Reshaping a minibinder against a Klebsiella DUF3969 protein

The binder covered a mostly helical surface on a DUF3969 family protein from Klebsiella, where a cluster of acidic residues lies beside a stretch of nonpolar side chains edged with charges. Every structure and outcome here was computed, and the statements about binding are predictions that no experiment has tested.

The target sequence, which may be one domain of the protein: MIHLIIEDRENALNYIPLIRRHLPHLAINAIKHNLNTSGYVTSFDEDKICDDILEEQSPIGDFLNLIKTLQNSGAQIKFIEQTDEESGDELPLNQLLNYVERAREIANQIERENELIIRG

The starting binder, 69 residues long: NRPRVTQQTALRLFREVRAEHPGASEAETILEVRLRLARENGRFDPNDPYVIYRVTFYVRLFRSFAENQ

Co-folded model of the target and the binder:
Amino acid sequence: MIHLIIEDRENALNYIPLIRRHLPHLAINAIKHNLNTSGYVTSFDEDKICDDILEEQSPIGDFLNLIKTLQNSGAQIKFIEQTDEESGDELPLNQLLNYVERAREIANQIERENELIIRG
Amino acid sequence: NRPRVTQQTALRLFREVRAEHPGASEAETILEVRLRLARENGRFDPNDPYVIYRVTFYVRLFRSFAENQ
Repeated sequence: MIHLIIEDRENALNYIPLIRRHLPHLAINAIKHNLNTSGYVTSFDEDKICDDILEEQSPIGDFLNLIKTLQNSGAQIKFIEQTDEESGDELPLNQLLNYVERAREIANQIERENELIIRG
Repeated sequence: NRPRVTQQTALRLFREVRAEHPGASEAETILEVRLRLARENGRFDPNDPYVIYRVTFYVRLFRSFAENQ
């Protein structure tokens, strides 16, 4: 699991409309509570990285759009990668982006291989 | 519902296969991970296109980062 955290408490409540726009199932009071206590926004399931990754809309694409929107609004964000019930380690944004970029390249490779088999 | 091939399980199996078979090719590694996955959990069919895709994806991903370290 990758946990998205907003670090800047001074402006945390300004992000509520943006978070609701991307996560409309979350109650406003739950978002407000999480932002005031820990800065927690949402979690992304790493097992979904390759889901629809080449499609116009994908789980990882939606997660990256939320990240981009928060950053463009001036949010100071971090990510905690938790693989078990143990405490997670901080995951730098550049490592997350490299992971997704490599995942997209591999998905393209597999698709090209499948196309060659079909045509071949 | 189809059981998911998780990144955590795929990484563990990938590491096991590499430790036991350090000279294995990518294709050999993918096959062995698929077979181990099915042995650990009988709900997985190693010849299911979903299993083949997910294991192929994860093995290539893990090899990519291992080679760049």

The binder's third helix lay across target residues C50, Y99, R102, A103, I106 and I110, while an early loop and the start of its first helix met the acidic cluster around D47. Each variant was compared with the parent sequence, the best design up to that point.

With F57H and R60K together, predicted affinity fell. Binder H57 kept the phenylalanine's contacts with target C50, A103 and I106, and K60 kept the salt bridge to target E113. Both also reached I110. The contacts do not explain the drop, though a polar histidine may suit this nonpolar patch less well.

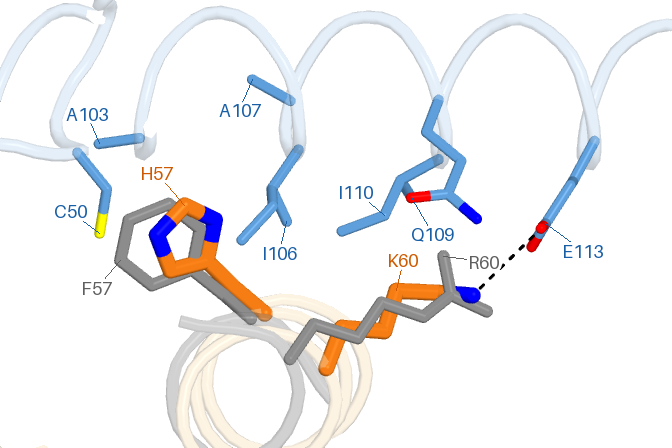
F57H and R60K near target C50, A103, I106, I110 and E113, with old side chains in gray, new ones in orange and target residues in blue. Throughout, dashed lines are the polar contacts of just the one model drawn; the text follows the consensus of the predictions, so the two can differ.

S64Q left predicted affinity about level, and the parent sequence stayed. The serine had hydrogen-bonded to target R102, whereas the longer glutamine rested against I106. That hydrogen bond was apparently dispensable, or the new contact made up for it.

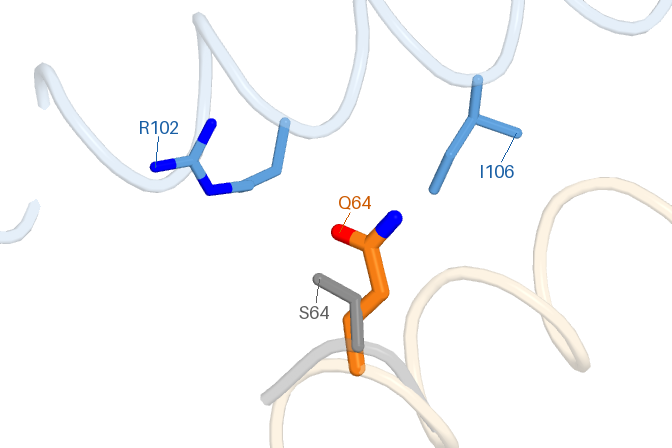
S64Q beside target R102 and I106.

Y58H also made little difference to the prediction and was not kept. The binder's tyrosine had only grazed target E46 and D47, and the histidine made no lasting contact, so there was probably little to lose.

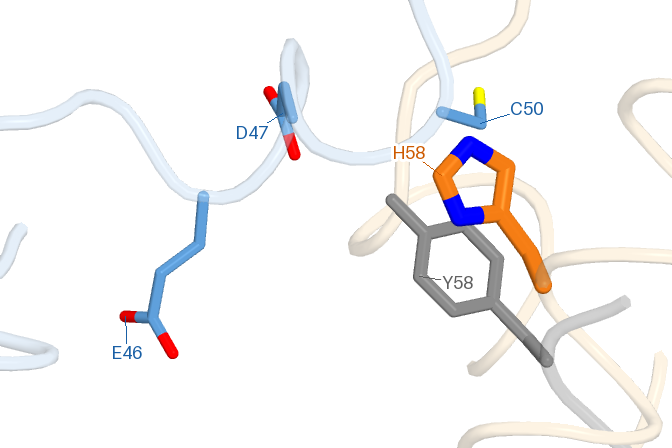
Y58H with target E46, D47 and C50.

Q7K with T9I raised predicted affinity, and this variant became the parent sequence. Binder K7 retained the glutamine's hydrogen bond to target Y99 and its backbone hydrogen bond to D47, while adding salt bridges to E46 and E81. Position 9 had no stable contact before or after. A positive charge among acidic residues is the likelier cause, although this pair alone could not establish that.

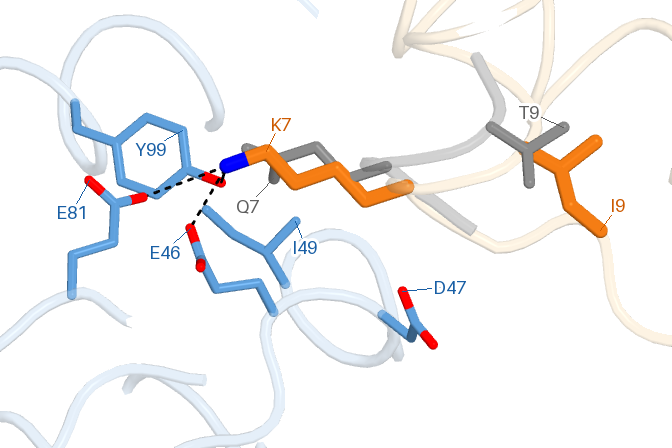
Q7K and T9I, shown with target E46, D47, E81 and Y99.

The combination of Q8L and R60E was much less likely to bind, by the model. Binder L8 settled against target D84, but E60 lost the salt bridge to E113, and binder R4 switched from target D51 to D45. Like charges at position 60 and target E113 plausibly repelled, though a leucine beside an aspartate may also have cost something.

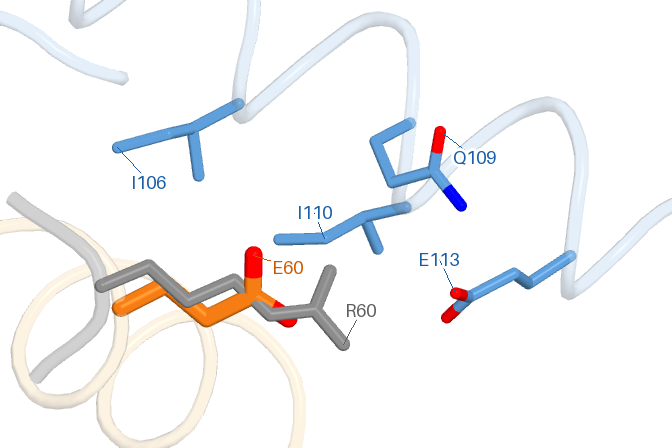
R60E near target I106, Q109, I110 and E113.

Predicted affinity fell with K7I. Isoleucine gave up the salt bridges to target E46 and E81 and only brushed D47 and Y99. Binder R4, T6 and R54 lost contacts with D47 too. This lone replacement suggested that the lysine helped hold the whole region against the acidic cluster.

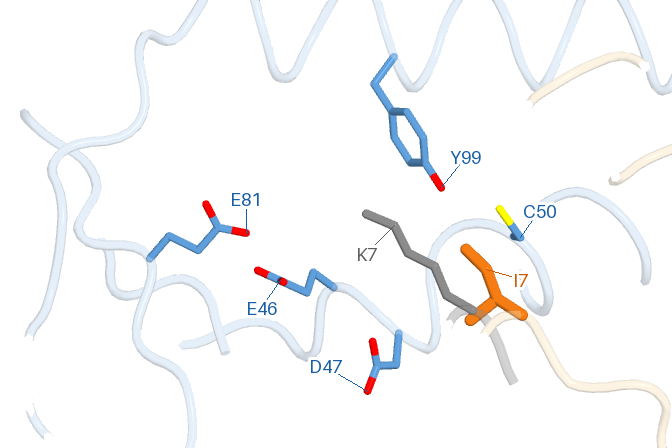
K7I among target E46, D47, E81 and Y99.

R60Q and L61F together lowered predicted affinity. The neutral glutamine still touched target I106 but had no salt bridge to E113. The phenylalanine kept Y99 and I106 while losing R102 and A103, perhaps because a rigid ring fitted the space poorly. Either replacement could have been responsible.

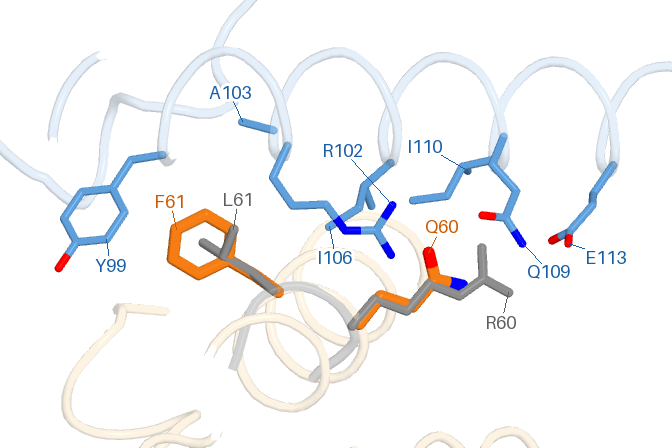
R60Q and L61F facing target Y99, R102, A103, I106 and E113.

S64D made binding less likely, by the model. The aspartate formed a salt bridge with target R102 in place of the serine's hydrogen bond and close packing. Binder L61 lost touch with R102, but that had also happened harmlessly with S64Q. One possible reason is that the ion pair did not repay the cost of stripping water from a carboxylate.

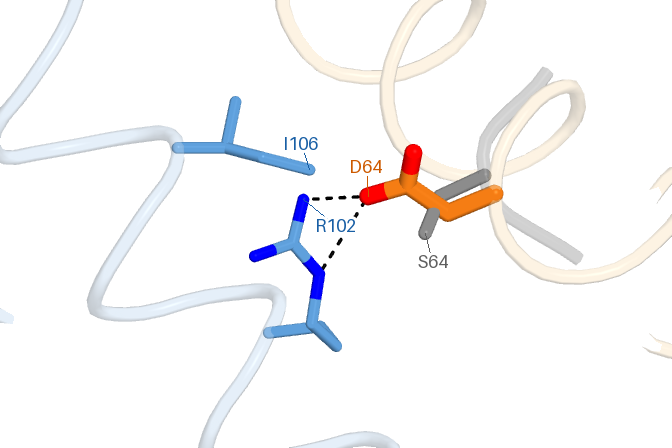
S64D next to target R102 and I106.

After K7R, predicted affinity was essentially unchanged, so lysine remained. Arginine reproduced the salt bridges to target E46 and E81 and the hydrogen bonds to D47 and Y99. Taken with K7I, this pointed to a preference for a long, positively charged side chain.

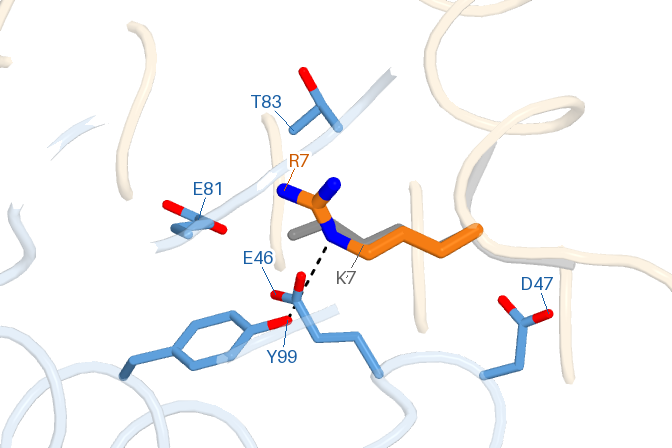
K7R with target E46, D47, E81 and Y99.

Pairing R60V with S64D sent predicted affinity sharply down. Valine touched target I106 but could not pair with E113, and although D64 again bridged to R102, binder L61 and F65 both lost that arginine. The fall exceeded that of S64D alone, implying that R60 was contributing.

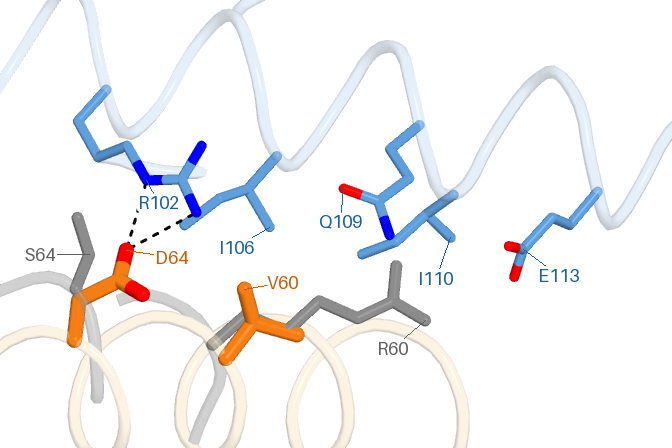
R60V and S64D alongside target R102, I106 and E113.

L61I was more likely to bind, by the model, and became the new parent sequence. Isoleucine kept the leucine's contacts with target Y99, R102 and I106 but not A103, and binder Y53 gained a hydrogen bond to the backbone of target C50. The branch nearer the backbone may have seated the helix a little differently, though the contacts explain the gain only in part.

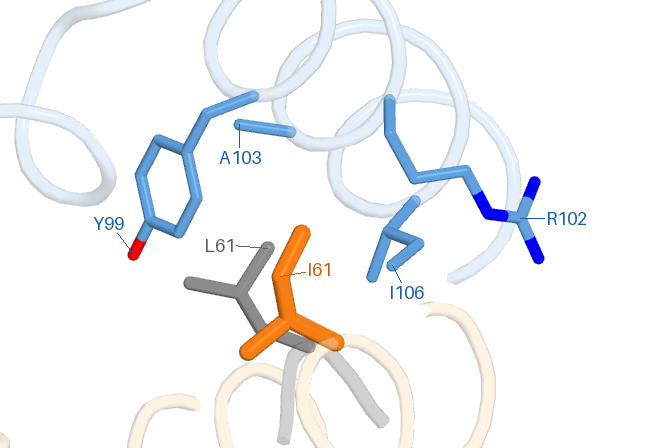
L61I against target Y99, R102, A103 and I106.

A large fall in predicted affinity followed Q8I with R54M. Position 8 remained at the fringe, near target T83. Binder R54, however, had made a salt bridge to target D51, hydrogen-bonded to the backbone of D47 and leaned on C50, and methionine did none of this. Binder Y53 also lost its hydrogen bond. Removing the arginine probably did most of the damage.

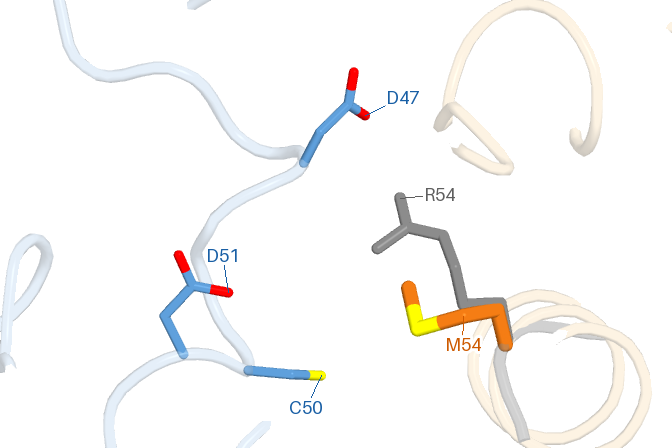
R54M near target D47, C50 and D51.

R54Y with F57A was far less likely to bind, by the model. The binder could not be placed reliably, so its new contacts are unknown. The pair removed both the arginine facing target D51 and the ring covering C50, A103 and I106, and their separate effects cannot be told apart.

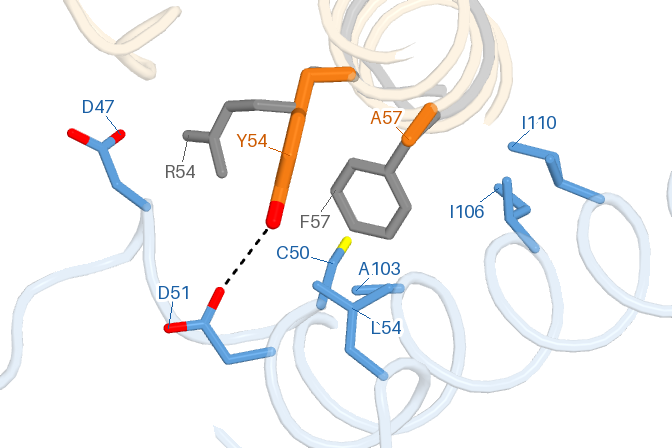
R54Y and F57A, shown with target D47, C50, D51, A103 and I106.

For Q8N with S64D, predicted affinity fell. Asparagine, like glutamine, only skimmed target T83 and D84. This time binder D64 made no salt bridge and hardly reached target R102 or I106. The result agreed with the earlier cost of aspartate here.

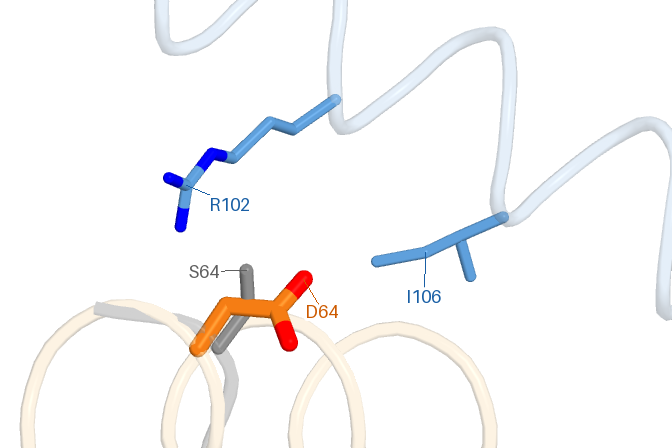
S64D with target R102 and I106.

Y53L and F57M together cut predicted affinity steeply. Binder L53 kept target I110 but lost both its packing against C50 and the hydrogen bond to that residue's backbone. M57 held C50 but shifted from A103 and I106 to A107 and I110. Both new side chains were hydrophobic, so the shape of the rings, and perhaps the tyrosine hydroxyl, seemed to matter.

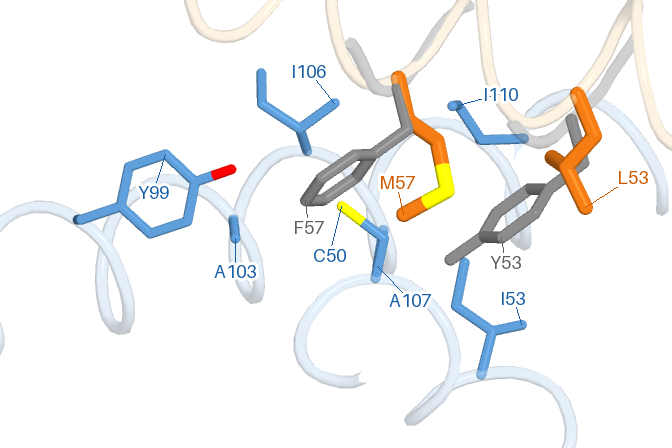
Y53L and F57M over target C50, A103, I106, A107 and I110.

T6Y lowered predicted affinity. Tyrosine rested against target D47 as threonine had, and binder R4 and Q8 even gained contacts with D47 and T83, respectively. These contacts offer no explanation for the decline.

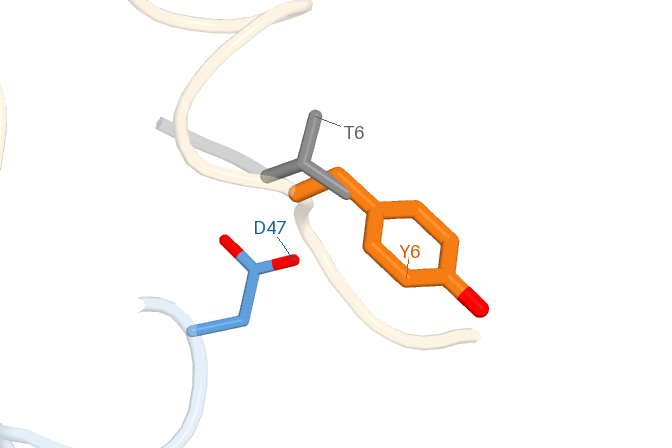
T6Y beside target D47.

With T6A and Y53M, the model rated binding much less likely. Alanine scarcely reached target D47, while methionine kept C50 but lost I110 and the hydrogen bond. Both variants lacking binder Y53 had fared badly, although each carried another replacement.

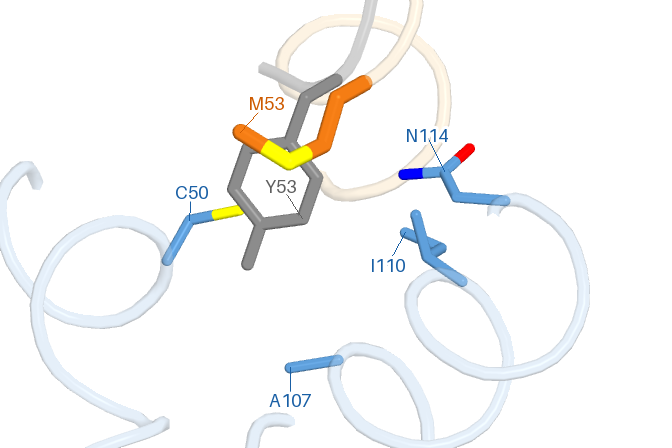
Y53M near target C50, A107 and I110.

R4E with Y50A left predicted affinity about where it was, and neither was carried forward. Binder position 4 exchanged a salt bridge to target D45 for one to K48, and binder position 50 had no lasting contact either way. The loop could apparently find a partner for either charge.

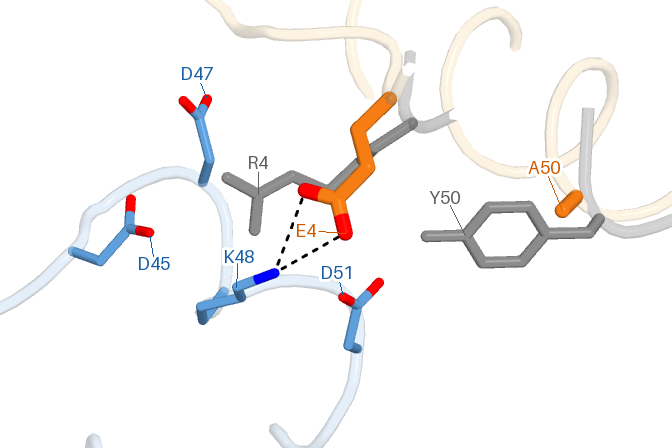
R4E and Y50A, shown with target D45, D47, K48 and D51.

The best design carried Q7K, T9I and L61I. Its predicted affinity was far above that of the start, and its interface was modelled with confidence.

The final sequence: NRPRVTKQIALRLFREVRAEHPGASEAETILEVRLRLARENGRFDPNDPYVIYRVTFYVRIFRSFAENQ

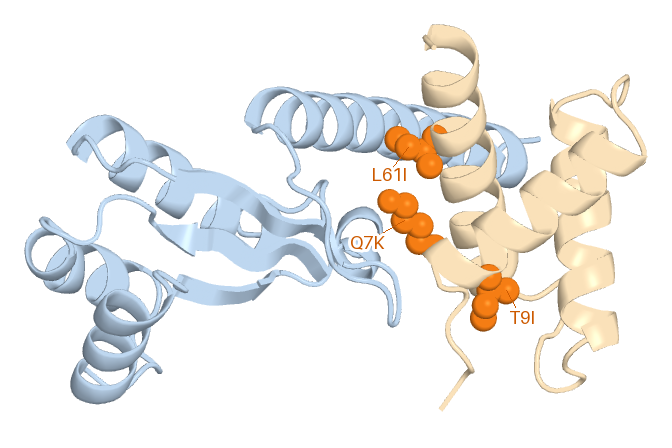
The final complex, with the target in pale blue, the binder in pale orange and side chains that differ from the start as orange spheres.

For this target, the predictions favor positive charges facing the acidic residues: lysine or arginine at binder position 7 near target E46, R54 against D51, and R60 against E113. Between them, they favor aromatic Y53 and F57 over target C50, A103, I106 and I110, and isoleucine over leucine at position 61, against Y99, R102 and I106. The evidence for positions 53, 54, 57 and 60 came from paired replacements and is less certain. Binder T56 and F65 also lay in the interface but were never varied.

Threonine was preferred at binder position 6 and neutral serine or glutamine at 64, while positions 4, 50 and 58 tolerated the replacements tried. The predictions argue against a hydrophobic residue at 7, a bulky ring at 6, aspartate at 64 even when it forms a salt bridge, and giving up the central rings or the arginines at 54 and 60.